The binder covered the exposed β-sheet of the RNA recognition motif of Mei2, a meiosis protein from Schizosaccharomyces pombe. This surface offered aromatic and aliphatic side chains on its strands, bordered by largely polar loops. All structures were modelled, and the effects on binding were estimated from them without any experimental test.

Target sequence: RYLFVTNLPRIVPYATLLELFSKLGDVKGIDTSSLSTDGICIVAFFDIRQAIQAAKSLRSQRFFNDRLLYFQFCQR

Starting binder, 70 residues in three helices: SLQDPEDLAQIHRYFDALRAHGLDAQDAMAYVREEARKINGDGVVTKEQTLELLREALEVGKKRKAAAAQ

Backbone model:
């Protein structure tokens, strides 16, 4: 189970990403292979249900100097 | 999942293909998000559905770019 996070700045410290996504749930890993090229990372959670509920509260918030982030959940 | 490196490799191959065609991965992901909501109201789809939507986003982007060049 994983989450695509898009519209990220191309230079973001890993610790900053971990802190942000840990608010959504228990992070298993963050794939940053496409971050510098595309502004996209893929986050794995141990339990994505907690992340889905938390992300509903984060959808309208602005991050990284007034950015809206977009989320796409993948259940299986 | 991130536990399946073949799935991650295929996802990154789609992002590489988008870039090779001069297409924006952010636009492709916007397409995926919109189409996922048509499948399920909450936008949550399976791994297989995500990969198919990425493939569709690549093909749509290629067709739109080709049409714009004419």
């Amino acid at each position: 189970r994983y989450l695509f996070v898009t519209n990220l700045p191309r230079i973001v410290p890993y610790a900053t990403l971990l802190e942000l996504f840990s608010k959504l749930g228990d992070v298993k890993g963050i794939d940053t292979s496409s971050l510098s090229t595309d502004g996209i990372c893929i986050v794995a959670f141990f339990d994505i249900r907690q992340a889905i509920q938390a992300a509903k509260s984060l959808r309208s918030q602005r991050f990284f100097n007034d950015r809206l982030l977009y989320f796409q959940f993948c259940q299986r | 999942s991130l536990q399946d490196p073949e799935d991650l490799a295929q996802i990154h191959r789609y992002f590489d293909a988008l870039r090779a065609h001069g297409l924006d991965a952010q636009d492709a992901m916007a397409y995926v998000r919109e189409e996922a909501r048509k499948i399920n109201g909450d936008g949550v789809v399976t791994k297989e559905q995500t990969l198919e939507l990425l493939r569709e986003a690549l093909e749509v982007g290629k067709k739109r770019k080709a049409a714009a060049a004419q």

Each candidate was made from the best design so far, the baseline, and compared with it.

The first candidate combined P5Q and K47V. Binder Pro5, in helix 1, had no steady target contact, while Lys47, in helix 3, lay against target Cys74 and Arg76. The candidate was predicted to bind better and became the baseline. Val47 touched target Tyr2 and Cys74 and made a backbone hydrogen bond with Gln75, while binder Asp4 gained contact with Tyr2 and salt bridges to target Arg1 and Lys28. A nonpolar residue may have suited this patch better than a lysine beside an arginine, although neither mutation was tested alone.

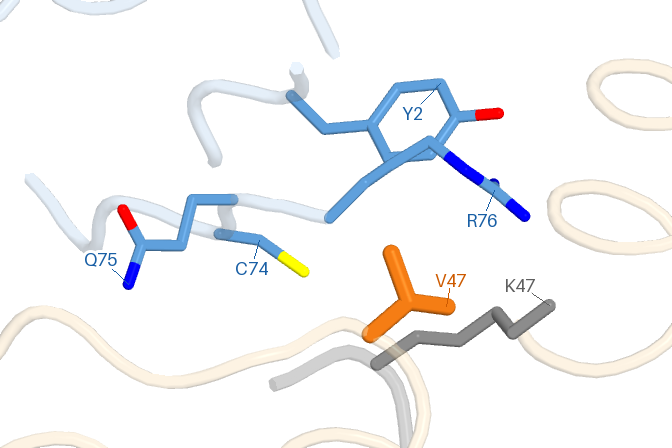
K47V with target Tyr2, Cys74, Gln75 and Arg76, showing the old side chain in gray, the new in orange and target residues in blue. In every panel, a dashed line is a polar contact in that particular model; a bond that most other predictions lack is treated as absent in the text.

Next, L8I altered a helix 1 leucine that rested on target Asp31 and Ile42. Predicted binding was about the same, so the baseline stayed. Ile8 kept only the Asp31 contact, suggesting that this position's contact with Ile42 was dispensable here.

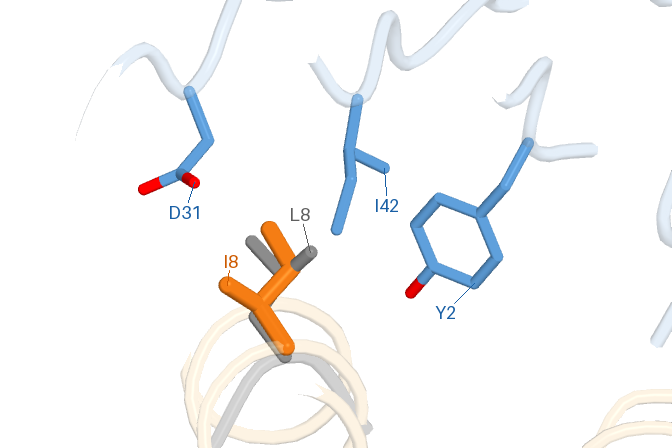
L8I with target Tyr2, Asp31 and Ile42.

V44E put a charge in the binder loop before helix 3, where valine touched target Ile52, Phe73 and Gln75. The modelled interaction was essentially unchanged, and valine was retained. Glu44 touched only Phe73, but binder Glu48 gained a salt bridge to target Arg76 and binder Thr50 reached target Cys74, perhaps offsetting the lost packing.

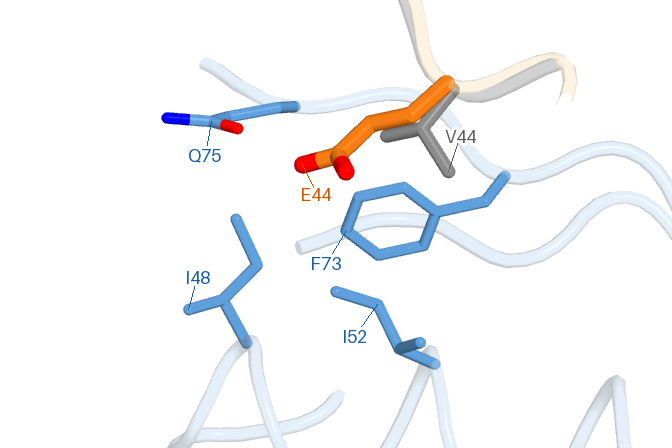
V44E with target Ile52, Phe73 and Gln75.

A36I enlarged a helix 2 alanine that only grazed target Gln72. The candidate was expected to bind about equally well and was not kept. Ile36 settled against Gln72 while binder Met29 and Val32 lost touch with it, so the added bulk apparently traded old contacts for a new one.

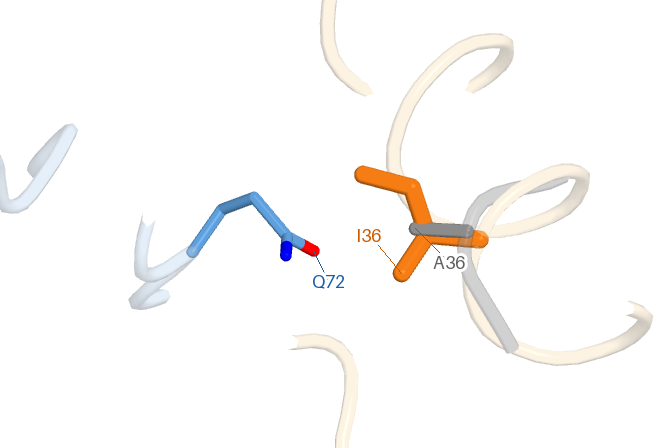
A36I with target Gln72.

A25S, Q26E, M29I and R33I then changed helix 2 together. Ala25 had touched target Asp38, and Gln26 had hydrogen-bonded to the backbone of target Asn7, Asp38 and Gly39. Met29 had covered target Phe4, Thr6 and Gln72, while Arg33 bonded to Thr6 and lay along target Tyr70 and Gln72. This candidate was predicted to bind far worse and was discarded. It could not be placed reliably on the target, leaving its contacts unknown. One plausible cost was that glutamate lacks the amide with which glutamine donates hydrogen bonds.

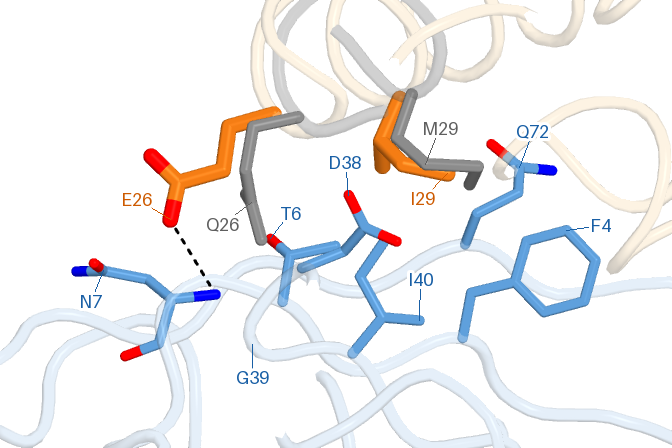
Q26E and M29I with target Phe4, Thr6, Asn7, Asp38, Gly39 and Gln72.

Another candidate carried D4W, Q26Y, V32A and V47M. Binder Asp4 had engaged target Arg1, Tyr2 and Lys28, Gln26 the target's loop backbone, Val32 its Gln72, and Val47 its Tyr2, Cys74 and Gln75. The modelled interaction held about level, and the baseline stood. Trp4 spread over target Tyr2, Asp31, Ile42 and Ala44, and Tyr26 over target Thr6, Asn7 and Tyr70. Ala32 scarcely reached Gln72, while Met47 kept the valine's packing but bonded to the backbone of target Arg76. New aromatic packing may have balanced the lost polar bonds and the separation of binder Phe15 from target Phe4.

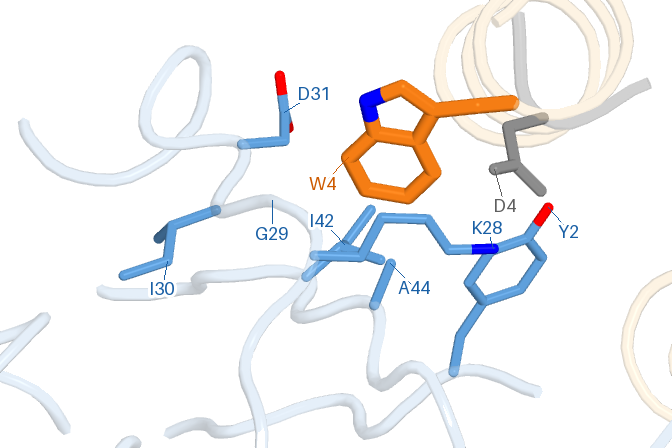
D4W with target Tyr2, Lys28, Asp31, Ile42 and Ala44.

V45I changed a binder loop residue whose backbone hydrogen-bonded to that of target Gln75. Predicted binding hardly moved, and the mutation was dropped. Ile45 made the same bond, as might be expected of a contact that did not involve the side chain.

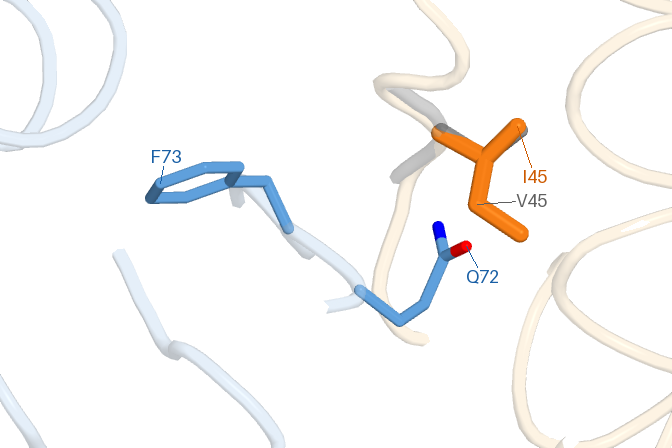
V45I with target Gln72 and Phe73.

D7G, H12R, Q26E and V44A came together. Binder Asp7 had bonded to target Tyr2 and Arg76, and His12 to target Asp31 and Ser34. Gln26 had held the target's loop backbone, and Val44 had touched its Ile52, Phe73 and Gln75. The candidate was expected to be a much weaker binder and was set aside. No dependable bound arrangement emerged. Q26E had now appeared in two large setbacks, but glycine could also have destabilized helix 1, so the cause remained open.

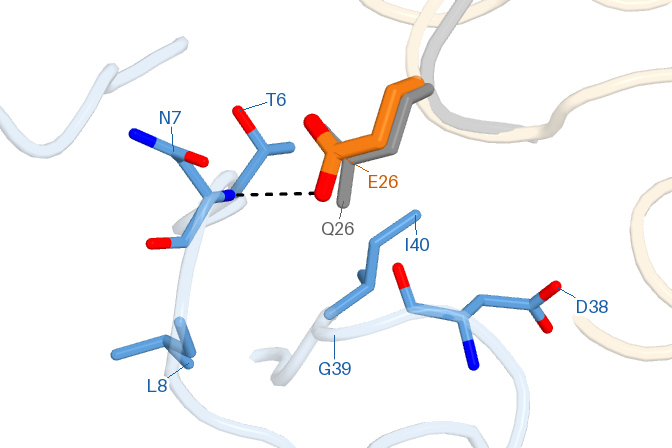
Q26E with target Thr6, Asn7, Asp38 and Gly39.

H12N replaced the binder histidine that leaned on target Asp31 and hydrogen-bonded to both Asp31 and Ser34. The modelled interaction got stronger, and this became the baseline. Asn12 retained just the hydrogen bond to Asp31. A compact amide may have fitted this polar edge more comfortably, though the contacts alone did not explain the gain.

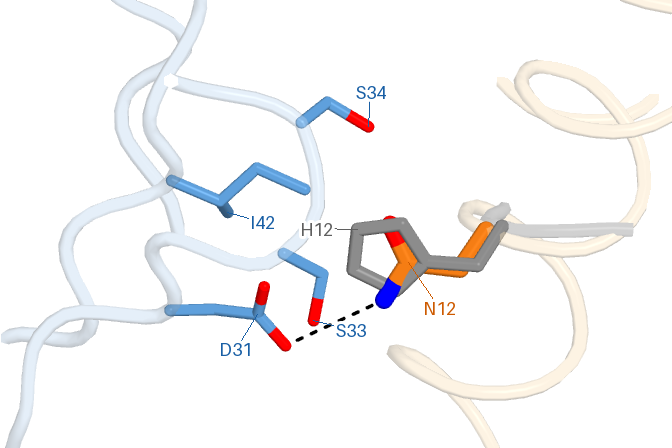
H12N with target Asp31, Ser33 and Ser34.

The next set was D4L, A25E, A36Q and G43Y. Binder Asp4 had bonded to target Arg1, Tyr2 and Lys28, and Ala25 had touched target Asp38. Ala36 had skimmed target Gln72, to which binder Gly43 made a backbone hydrogen bond. The candidate was predicted to bind much worse and was not adopted. Its position on the target was uncertain. Possible causes included lost salt bridges, repulsion between Glu25 and Asp38, and loop strain from replacing glycine.

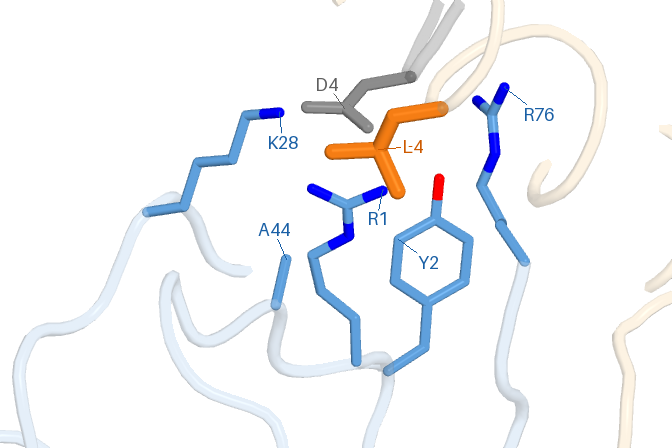
D4L with target Arg1, Tyr2 and Lys28.

N12Q, R19H, V44Y and T50E followed. Binder Asn12 had bonded to target Asp31, while Arg19 had a hydrogen bond to target Thr37 and a salt bridge to Asp38. Val44 had touched target Ile52, Phe73 and Gln75, and Thr50 had met target Phe4. The modelled interaction got far weaker, so the baseline remained. Gln12 bonded to target Ser34 instead, His19 made only a hydrogen bond to Asp38, and Tyr44 kept Ile52 and Phe73. Glu50 lay against target Phe4, Gln72 and Cys74, bonding to Gln72. Losing the arginine's salt bridge and pressing a carboxylate against Phe4 could each have been costly.

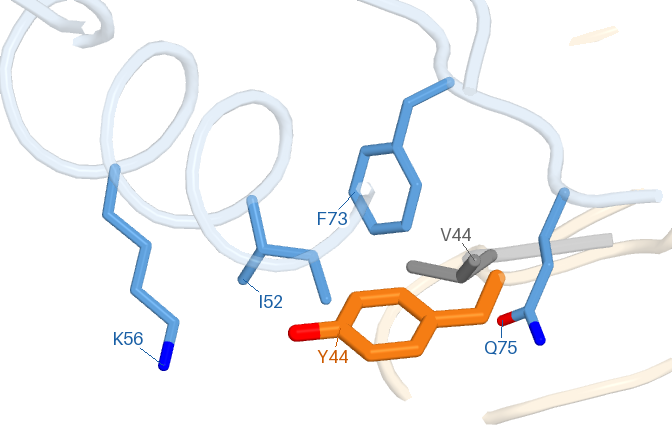
V44Y with target Ile52, Lys56, Phe73 and Gln75.

A further candidate joined S1D, A25W, G43I and V45H. Binder Ser1 had brushed target Arg1 and Lys28, Ala25 had sat against target Asp38, and Gly43 and Val45 had made backbone bonds to target Gln72 and Gln75, respectively. It was expected to be a far weaker binder and was left behind. Without a trustworthy model of the complex, one could only suspect that large side chains fitted poorly where alanine and glycine had been.

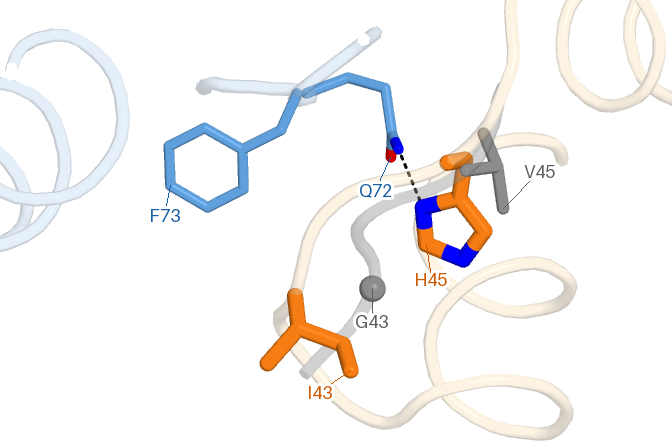
V45H and G43I with target Gln72 and Phe73.

I11M, Q26Y, R33F and V45F were tried next. Binder Ile11 had rested on target Phe4 and Ile42, while Gln26, Arg33 and Val45 had hydrogen-bonded to the target's loop backbone, Thr6 and Gln75, respectively. The candidate was predicted to bind far worse, and none of its mutations was kept. Its contacts could not be assigned with confidence. Q26Y had been tolerated in different company, which hinted that the other mutations, or the combination, were responsible.

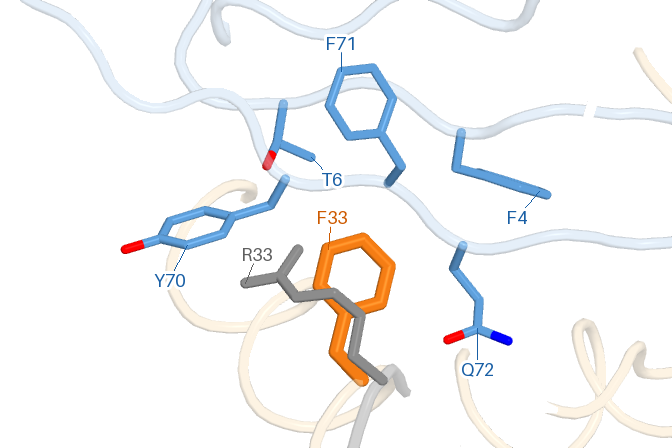
R33F with target Thr6, Tyr70 and Gln72.

L8I returned alongside F15L. In this baseline, binder Leu8 touched target Tyr2, Asp31 and Ile42, and Phe15, further along helix 1, touched target Phe4 and Ile40. The modelled interaction got weaker, and the pair was dropped. Ile8 lost Ile42 and Leu15 lost Phe4. Since L8I alone had made little difference earlier, loss of the aromatic ring seemed the likelier cause.

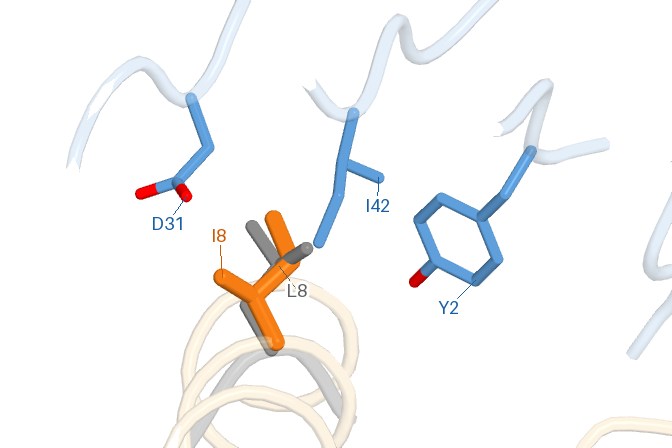
L8I with target Tyr2, Asp31 and Ile42.

R19K and M29W changed the binder arginine that held target Thr37 and Asp38 and the methionine over target Phe4, Thr6 and Gln72. The result was expected to be a much weaker binder and was rejected. Lys19 barely reached either partner, so keeping the positive charge did not preserve the salt bridge. Trp29 added contact with target Ile40, but binder Asp4, Leu8 and Ile11 each lost some packing. The bulky ring may have displaced helix 1, although the two mutations' effects could not be separated.

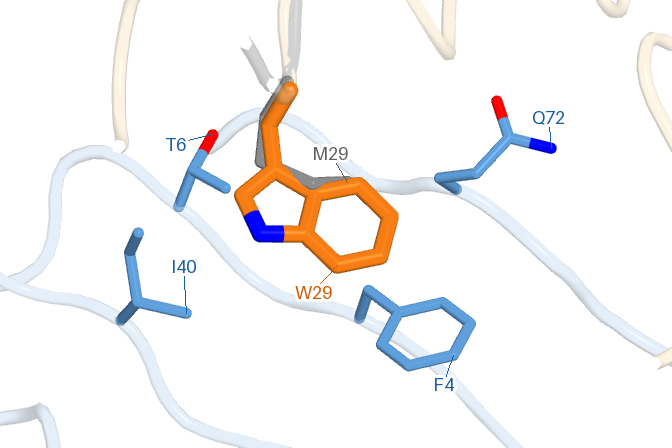
M29W with target Phe4, Thr6, Ile40 and Gln72.

V47F revisited the binder valine that touched target Tyr2 and Cys74 and shared a backbone bond with Gln75. This candidate was predicted to bind better and became the baseline. Phe47 kept both packing partners without the backbone bond, and binder Asp4 gained packing against target Lys28. The larger aromatic side chain probably covered this nonpolar patch more fully.

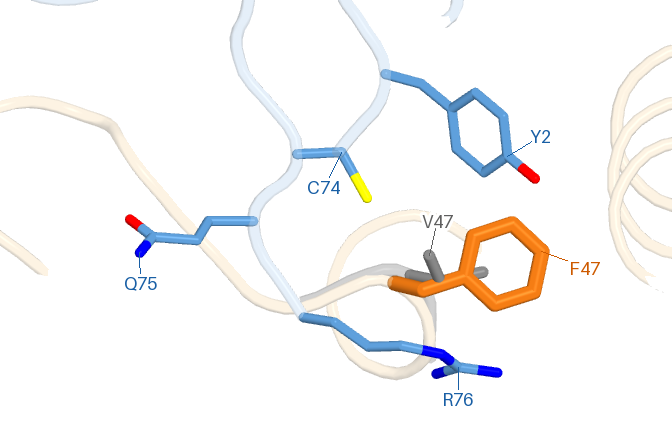
V47F with target Tyr2, Cys74, Gln75 and Arg76.

F15L was then tested alone, replacing the binder ring that lay on target Phe4 and Ile40. It was predicted to bind worse, and phenylalanine stayed. Leu15 lost both contacts and only grazed target Ser34 and Ile42. Leucine seemed too small to span this part of the sheet, and new hydrogen bonds elsewhere did not compensate.

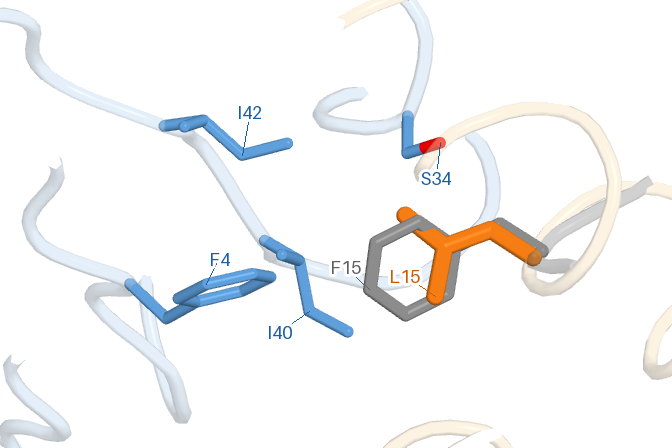
F15L with target Phe4, Ser34, Ile40 and Ile42.

L2N, L8I, D16S and L18V all fell in helix 1. Of the original residues, only Leu8 had steady contacts in the baseline, with target Asp31 and Ile42. The candidate was expected to be a stronger binder, and all four mutations were kept. Ile8 retained both partners this time. Binder Asn12 gained a hydrogen bond to target Ser34 and Arg19 gained packing against target Asp38, while Asp4 lost its packing on target Lys28. The helix may have settled differently, but no single mutation could be credited.

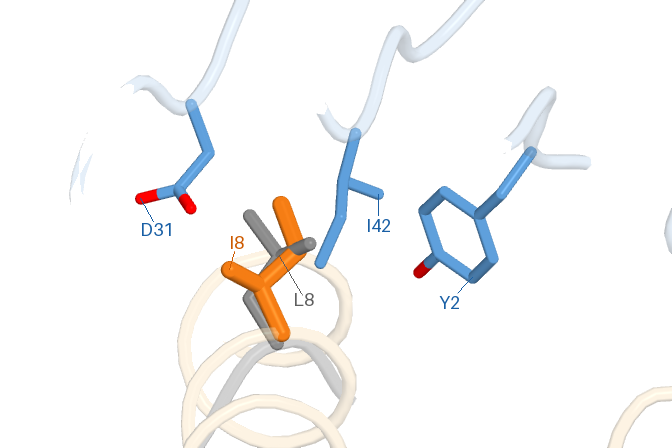
L8I with target Tyr2, Asp31 and Ile42.

That candidate was the best overall. It carried L2N, P5Q, L8I, H12N, D16S, L18V and K47F, had a confidently modelled interface, and was predicted to bind far better than the starting design.

Final sequence: SNQDQEDIAQINRYFSAVRAHGLDAQDAMAYVREEARKINGDGVVTFEQTLELLREALEVGKKRKAAAAQ

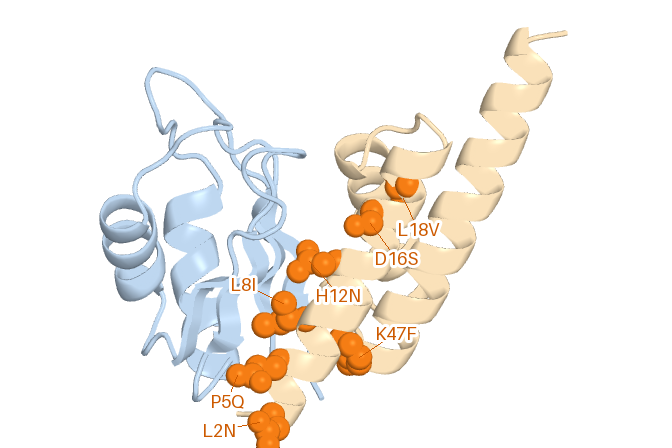
The whole final complex, with the target in pale blue, the binder in pale orange and side chains that differ from the start as orange spheres.

Taken together, the predictions favored nonpolar cover for the target's sheet: binder Ile11 and Met29 over target Phe4, with Thr50 alongside, phenylalanine rather than leucine at position 15 by target Ile40, and phenylalanine at position 47 against target Tyr2 and Cys74. At the polar rim they favored a small amide at position 12, facing target Asp31. The best design also retained Asp4 for target Lys28, Arg19 for target Thr37 and Asp38, Gln26 for the target's loop backbone and Arg33 for target Thr6, although these were only ever mutated in groups. Binder positions 8, 36, 44 and 45 each tolerated a single substitution without clear predicted benefit.

The predictions argued against shrinking Phe15 and, less specifically, against combinations that replaced Arg19 or Arg33, put glutamate at binder position 26 or 50, or enlarged Ala25 and Gly43.